Target, an HPF/RaiA family ribosome-associated protein from Rhizobacter sp.: MQIDIRPSNLALQPEHAERIMRRASFALSRLSSRIRRVEVRLADVNGPRGGIDKRCRVLLHLDRGDPMLVEEKGSDLLALIDRVMDRVGRAVHKRLGLVTQARHASRSDRLLAVA

Starting binder, a nanobody of 126 residues, numbered sequentially rather than by an antibody scheme: QVQLVESGGGLVQAGDSLRLSCAASGRTSELQMDGWFRQALGKEREFVAVILSESGSKYYTDSVKGRFTISRDNAKNTVYLQMNSLKPEDTAVYYCARMELTPEDNGEHFRLILYWGQGTQVTVSS

A model of the two together, with the target as the first chain:
């Protein structure tokens, strides 16, 4: 599995890269044989007044089927990485028919929230 | 190319300890994550523990917290998993994993590559 990270109008700090590594590992590593390529686009966009100025867009290419696209916006880049990777993991499990029981527990984001 | 080789698995009794080792060959990266996953018979591979190179931060799945400790020896390019108070539920094939970050296009882009070891069997009898 290969993940390409493309920052735009921001500098990727080591803490951001470590967060991406950890969250992508939790979300995708078990499915790595089914994932051909992942592209993560991070941008600092000059958002409207009110501080939503970061965007994260993830494009997944699976071994078969159409690509998947997940996008999140926010003001805190680390929290944004957490949210987008959680959605990506759930979307991939759903696409591959890997139904998760986590939606029946209020703890569906327990691995992500604790970090 | 990185190769990961696990060792230290075996058959033990409940309550025993084991130490797993993962020796990496090939290049090292300044920014990487090393960890352990496990797969019990008939189950999906699950996360166990990771250690991050930059921060030194460690993360564990809930079922092993307080019993397992991950560590890294940078000079030997080796990651360890100390497993104490082993339970029959810990029986699985344990896989070493590494995710490495490399800069590309003169640092404008980055690539993460995931590597897996071959696995080592841990069997805990009651």
């Amino acid at each position: 599995m290969q993940i390409d990270i493309r920052p735009s109008n921001l500098a990727l700090q080591p803490e951001h890269a470590e967060r991406i590594m950890r969250r992508a590992s939790f979300a995708l590593s078990r499915l790595s044989s089914r994932i051909r390529r992942v592209e993560v686009r991070l941008a600092d966009v000059n958002g409207p007044r009110g501080g939503i100025d970061k965007r994260c867009r993830v494009l997944l290419h699976l071994d078969r089927g159409d690509p998947m696209l997940v996008e999140e916006k926010g003001s805190d880049l680390l929290a944004l990485i957490d949210r987008v990777m959680d959605r990506v993991g759930r979307a991939v499990h759903k696409r591959l028919g890997l139904v998760t029981q986590a939606r029946h527990a209020s703890r569906s984001d327990r691995l992500l929230a604790v970090a | 190319q990185v190769q990961l080789v696990e060792s230290g698995g075996g058959l033990v009794q409940a309550g025993d300890s084991l130490r797993l080792s993962c020796a990496a060959s090939g290049r090292t990266s300044e920014l990487q994550m090393d960890g352990w996953f496990r797969q019990a018979l008939g189950k999906e591979r699950e996360f166990v523990a990771v250690i991050l190179s930059e921060s030194g931060s460690k993360y564990y799945t809930d079922s092993v917290k307080g019993r397992f400790t991950i560590s890294r020896d940078n000079a030997k390019n080796t990651v360890y998993l100390q497993m104490n108070s082993l339970k029959p539920e810990d029986t699985a094939v344990y896989y070493c994993a590494r995710m490495e970050l490399t800069p590309e296009d003169n640092g404008e882009h980055f690539r993460l590559i995931l590597y897996w070891g071959q696995g080592t069997q841990v069997t805990v009898s009651s």

The site combines the target's N-terminal strand, Gln2 to Pro7, with the helix running from Pro14 through Phe26. The binder's CDR3 lies along the strand, making backbone hydrogen bonds to the target's Met1, Ile3 and Ile5. CDR1 and CDR2 rest on the helix, around Glu18, Met21 and Arg22, while the framework covers the target's Phe26, Ser29 and Ser32. All structures and binding effects here are computed predictions, with no laboratory measurement behind them.

In the first variant, the binder is changed by p.Arg111His, and the prediction is a large impairment of binding. In the starting design, this CDR3 arginine lies against the target's Gln2 and forms a salt bridge with its Asp4. With histidine, no reliable complex emerges. Histidine is shorter and mostly uncharged, so it probably cannot replace that ion pair. The starting sequence remains the working design.

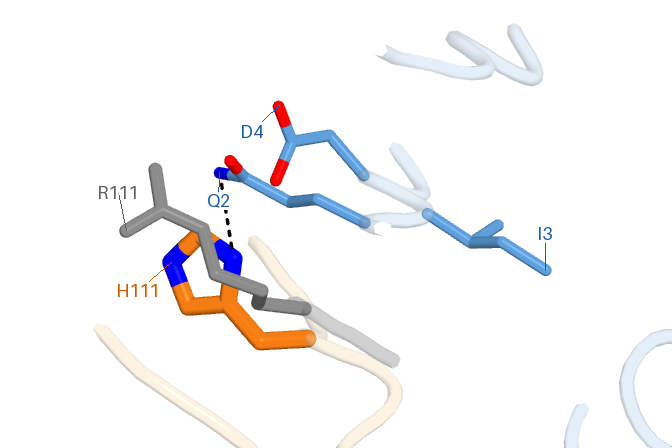
The p.Arg111His swap beside target Gln2, Ile3 and Asp4, with the old side chain gray, the new one orange and target residues blue. Each close-up shows one of several predicted models, with close polar atoms joined by dashes; some don't hold up in repeat predictions, and the text doesn't count them.

There is reason to expect that p.Ser55Arg, p.Tyr59Asp and p.Leu101Val together make binding much weaker. In the working design, Ser55 of CDR2 hydrogen-bonds to the target's Glu18, Tyr59 rests on its Arg22, and Leu101 of CDR3 touches its Ala17. The new charges look complementary on paper, but the variant has no dependable pose. Arginine may be too long for the serine's place, though I cannot separate the three effects.

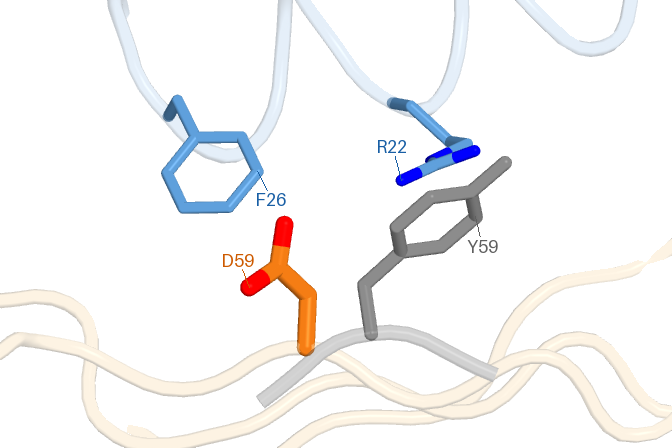
The p.Tyr59Asp swap with target Arg22 and Phe26.

The way I read the prediction, combining p.Leu31Thr, p.Gln32Ser, p.Arg111Leu and p.Leu114Lys is a heavy loss for binding. In CDR1, Leu31 covers the target's Pro14, and Gln32 only grazes its Met21. In CDR3, Leu114 sits against the target's Met1 and Ser29. The new pose is too uncertain to inspect, but leucine at 111 cannot form the salt bridge to Asp4, which may be reason enough.

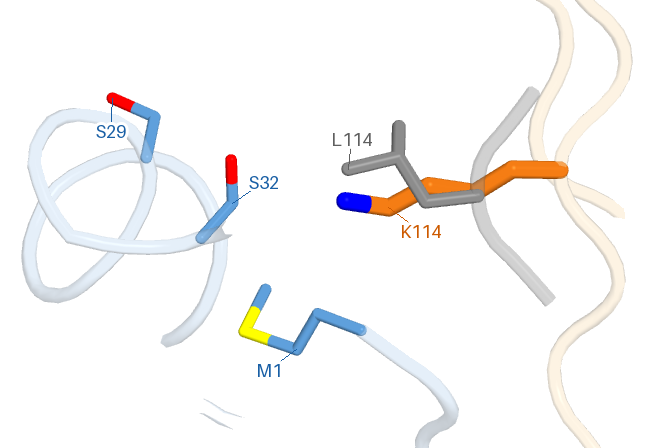
The p.Leu114Lys swap with target Met1, Ser29 and Ser32.

Predicted binding under p.Leu52Ile is impaired. Both side chains lean on the target's Glu18 from CDR2, and the differences show up elsewhere. The binder's Glu54 loses its contact with target Pro14 and its backbone hydrogen bond to Glu18, while the binder's Met33 leaves target Ser25. Isoleucine branches closer to the backbone, which may nudge the loop without adding useful surface. Leucine stays.

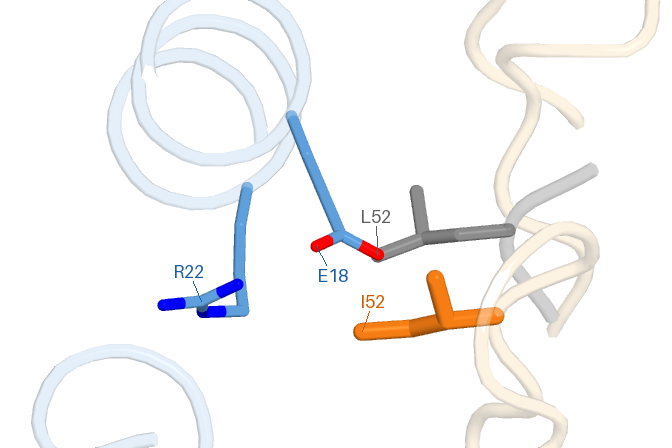
The p.Leu52Ile swap with target Glu18 and Arg22.

The binder is next changed by p.Ser53Lys, p.Met99Glu, p.His109Asp and p.Phe110Tyr, and a severe impairment follows in the prediction. Ser53 hardly reaches the target's Glu18, but the three CDR3 residues are well engaged. Met99 lies on the target's Met21 and Ser25, His109 hydrogen-bonds to its Arg6, and Phe110 nestles against its Pro7 and Leu12. No convincing pose survives. I suspect the cost of burying a carboxylate at 99, although no swap is isolated.

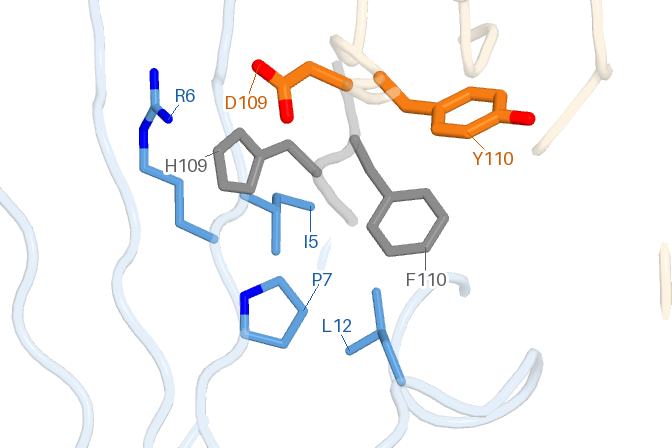
The p.Phe110Tyr and p.His109Asp swaps, laid onto the earlier pose, with target Ile5, Arg6, Pro7 and Leu12.

With p.Gln32Arg, p.Glu54Val, p.Ser55His and p.Phe110His, there is reason to expect weaker binding. His110 preserves the phenylalanine's contacts, including the backbone bond to target Ile5, and Arg32 only brushes the helix. The visible damage is in CDR2. His55 gives up the serine's hydrogen bonds to target Glu18, Val54 keeps its backbone bond there but misses target Pro14, and the binder's Leu52 comes off Glu18. A new contact between the binder's Met99 and target Ile3 apparently does not compensate.

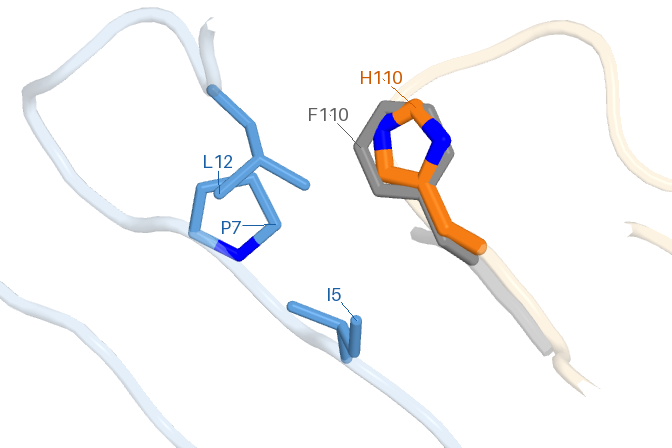
The p.Phe110His swap with target Ile5, Pro7 and Leu12.

As I see it, p.Ser55His alone is a large predicted loss for binding. Serine holds the target's Glu18 through both backbone and side chain, whereas histidine makes no lasting contact. The neighboring Glu54 also loses its hold on target Glu18 and Pro14. I infer that a small hydroxyl side chain lets this turn close around the carboxylate. Why histidine costs more alone than in the previous combination is unclear from the contacts.

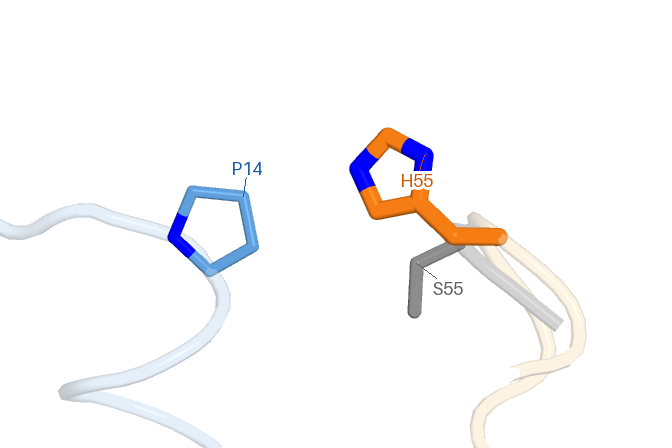
The p.Ser55His swap, with the old binder laid onto the new pose and target Pro14 drawn.

Under p.Leu52Phe, p.Leu112Ile and p.Leu114Asp, modelled binding is improved. Where leucine at 52 touches only the target's Glu18, phenylalanine also spans Met21 and Arg22, plausibly filling more space along the helix. Ile112 keeps the backbone bond to target Ile3 and the packing on Ile3, Ile5 and Met21; its branched side chain generally suits a strand. Asp114 trades a backbone-to-backbone bond for a side-chain bond to the backbone of target Met1, and leaves target Ser29. The binder's Glu54 again loses its backbone bond to Glu18, so that loss can evidently be outweighed. The credit belongs to the set, which becomes the working design.

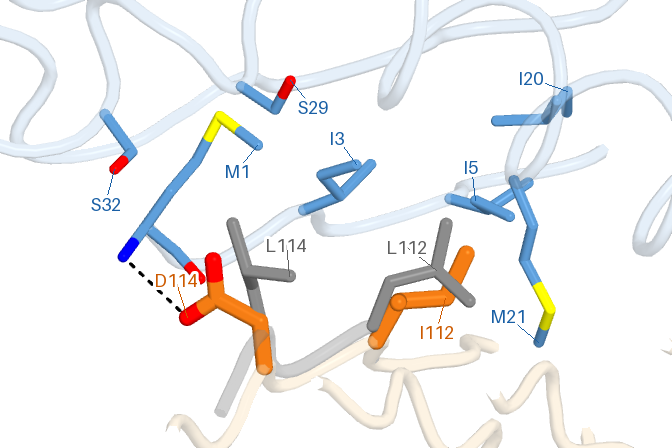
The p.Leu112Ile and p.Leu114Asp swaps with target Met1, Ile3, Ile5, Ile20, Met21, Ser29 and Ser32.

The binder is then changed by p.Tyr59Phe, with no net effect on predicted binding. Either ring lies on the target's Arg22, suggesting that the hydroxyl contributes little in this pose. A few contacts elsewhere lapse, including the binder's Trp116 on target Ser29, without apparent cost. The working design keeps tyrosine.

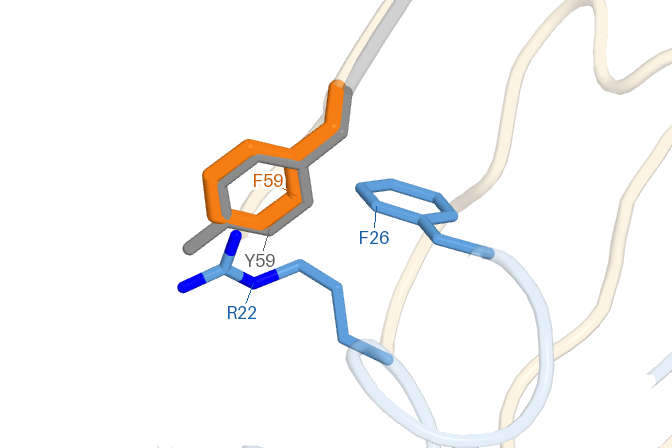
The p.Tyr59Phe swap with target Arg22 and Phe26.

There is reason to expect that p.Tyr59Glu makes binding stronger. The ring's packing on the target's Arg22 gives way to a salt bridge, and the glutamate also lies against target Phe26, as the binder's Val50 now does. The ion pair is the likely benefit; the earlier aspartate is shorter and came with other swaps, so it is no fair comparison. In exchange, the binder's Phe52 slips off target Glu18 and Met21, and its Glu54 sits close to the like-charged Glu18. Glu59 enters the working design.

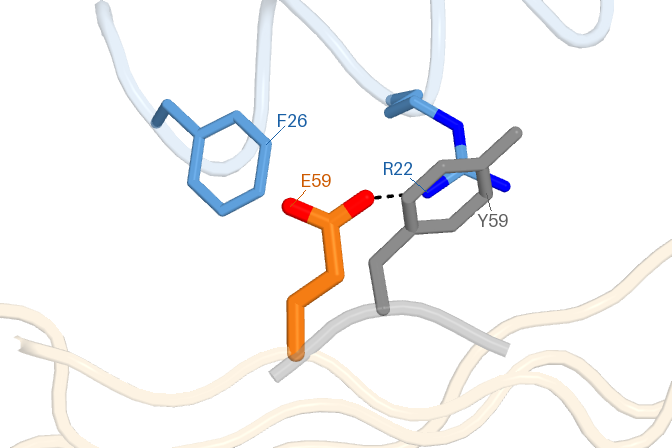
The p.Tyr59Glu swap with target Arg22 and Phe26.

To my eye, p.Glu54Leu is a non-event for predicted binding. It replaces that close approach of negative charges with packing on the target's Glu18, which the binder's Phe52 also regains. However, the binder's Leu101 leaves Glu18, and its Phe110 leaves target Pro14 and Ala17. The gains and losses may simply cancel, and the swap is not adopted here.

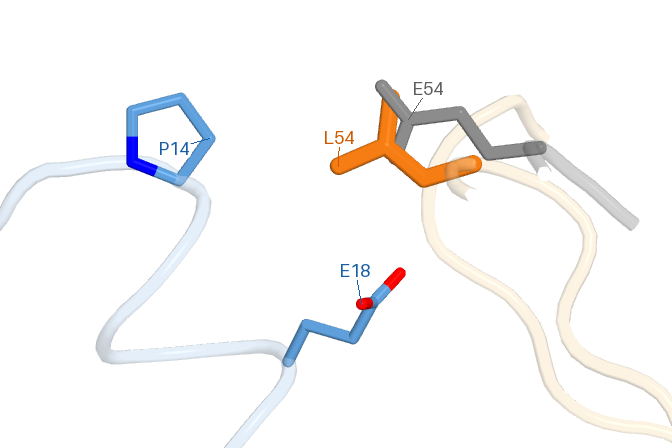
The p.Glu54Leu swap with target Pro14 and Glu18.

Computed binding under p.Gln32Tyr, p.Glu59Tyr, p.His109Asn and p.Phe110Tyr is impaired. Tyr32 finds no stable partner, and Asn109 lies on the target's Arg6 much as histidine does. Tyr59 gives up the salt bridge to target Arg22 and the contact with Phe26. Tyr110 keeps its backbone bond but packs only on target Leu12, whereas phenylalanine in the working design also reaches Ile5, Pro14 and Ala17. Either loss could matter, and the working design is unchanged.

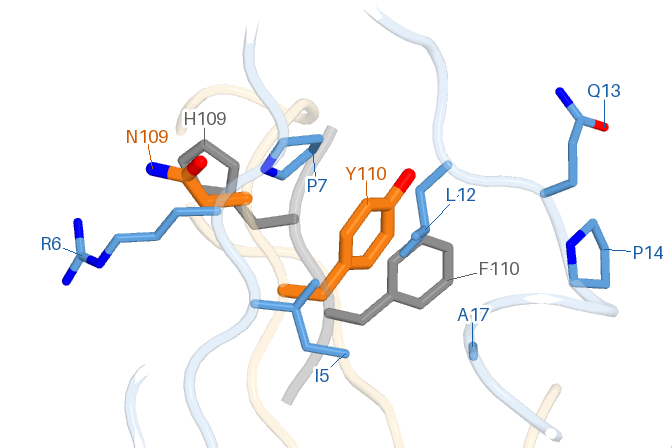
The p.Phe110Tyr and p.His109Asn swaps with target Ile5, Arg6, Pro7, Leu12, Pro14 and Ala17.

Changing the binder by p.Met33Arg, p.Gly107Glu and p.Ile112Phe brings a large predicted impairment. Gly107 merely skims the target's Leu12, but Met33 lies on its Met21 and Ser25, and Ile112 fits between strand and helix, against Ile3, Ile5, Ile20 and Met21. The variant cannot be placed with confidence. A charge at 33 or a bulky ring at 112 could each disturb this largely nonpolar center.

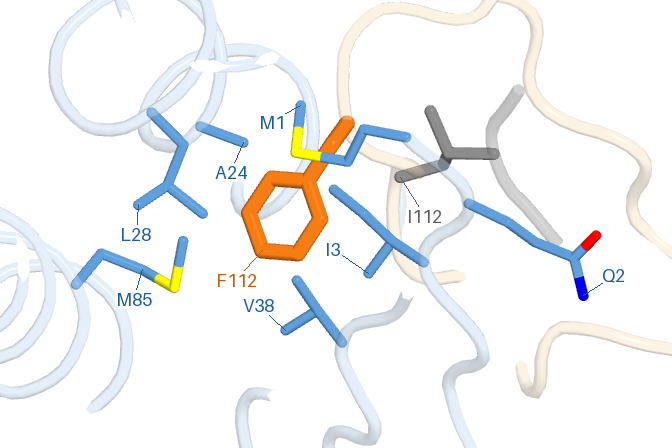
The p.Ile112Phe swap, laid onto the earlier pose, with target residues including Met1, Ile3, Ala24 and Leu28.

I would expect p.Leu31Asp, p.Leu101Phe, p.Arg111Lys and p.Ile112Met to make binding far weaker. In the working design, Leu31 and Leu101 both touch the target's Glu18, so aspartate could be repelled and phenylalanine could crowd the helix. Lysine keeps the charge at 111 but lacks arginine's geometry for pairing with target Asp4, and methionine puts an unbranched chain at 112. Without a trustworthy pose, these remain possibilities.

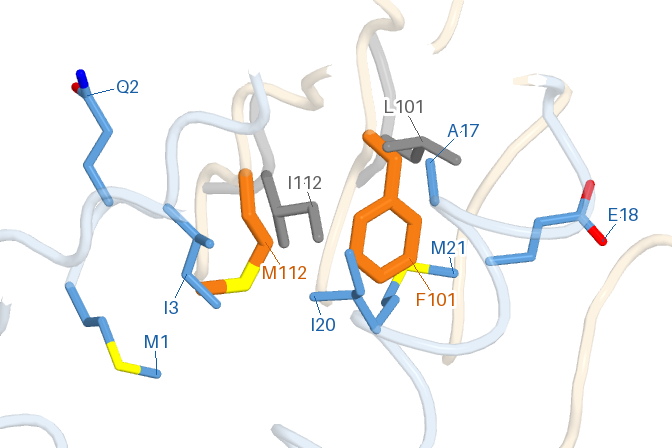
The p.Ile112Met and p.Leu101Phe swaps, laid onto the earlier pose, with target residues including Ile3, Ala17, Glu18, Ile20 and Met21.

The way I see it, p.Asp34Asn, p.Glu54Leu, p.Lys58Ile and p.Glu59Tyr together are a predicted gain for binding. The pose shifts. Leu54 removes the like-charge pairing, covers the target's Pro14 and Glu18, and restores the backbone bond to Glu18. Tyr59 replaces the salt bridge with a hydrogen bond to target Arg22 while packing on both Arg22 and Phe26, and the binder's Phe52 returns to Glu18 and Met21. Positions 34 and 58 have no persistent target contact before or after, so any effect of theirs is probably indirect. Since Leu54 alone is neutral and Glu59 earlier beats tyrosine, the gain seems to depend on the combination. All four swaps are kept.

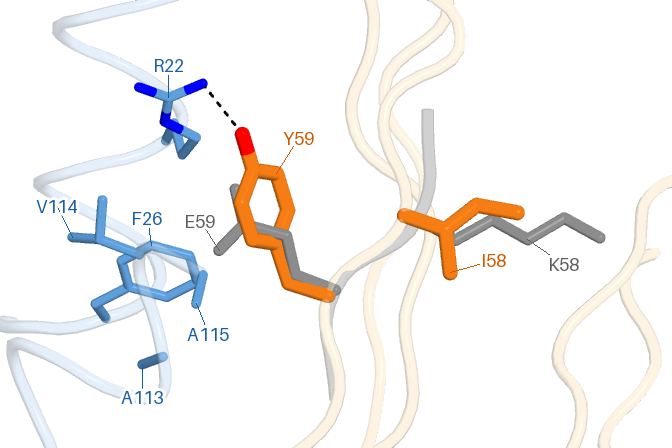
The p.Glu59Tyr and p.Lys58Ile swaps, with the old binder laid onto the new pose and target Arg22, Phe26 and Ala113 to Ala115 drawn.

That variant is the best overall, with a confidently modelled interface and predicted binding far better than the start. It carries p.Asp34Asn, p.Leu52Phe, p.Glu54Leu, p.Lys58Ile, p.Leu112Ile and p.Leu114Asp.

Final binder: QVQLVESGGGLVQAGDSLRLSCAASGRTSELQMNGWFRQALGKEREFVAVIFSLSGSIYYTDSVKGRFTISRDNAKNTVYLQMNSLKPEDTAVYYCARMELTPEDNGEHFRIIDYWGQGTQVTVSS

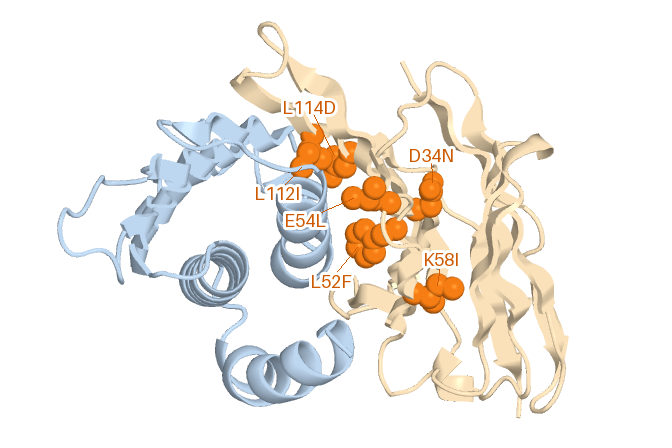
The whole final complex, with the target pale blue, the binder pale orange and side chains that differ from the start as orange spheres.

For this target, the predictions favor a CDR3 paired with the N-terminal strand through the backbones of binder positions 110, 112 and 114. The best-supported side chain there is Arg111, opposite target Asp4. Around it, the best design has phenylalanine at 110, a branched aliphatic residue at 112, and an aspartate at 114 that hydrogen-bonds to target Met1 and Ser32.

On the helix, they favor small, polar Ser55 against target Glu18, with nonpolar binder residues at 31, 33, 99 and 101 covering the face from Pro14 to Ser25. Phe52 and Leu54 extend that cover, though each succeeds only alongside other swaps. Position 59 can meet target Arg22 and Phe26 with glutamate or tyrosine, depending on its neighbors. The clearest things to avoid are histidine at 55 or 111 and isoleucine at 52. Charges at 33 or 99, and larger rings at 101 or 112, also look unfavorable, but that evidence comes only from combined swaps.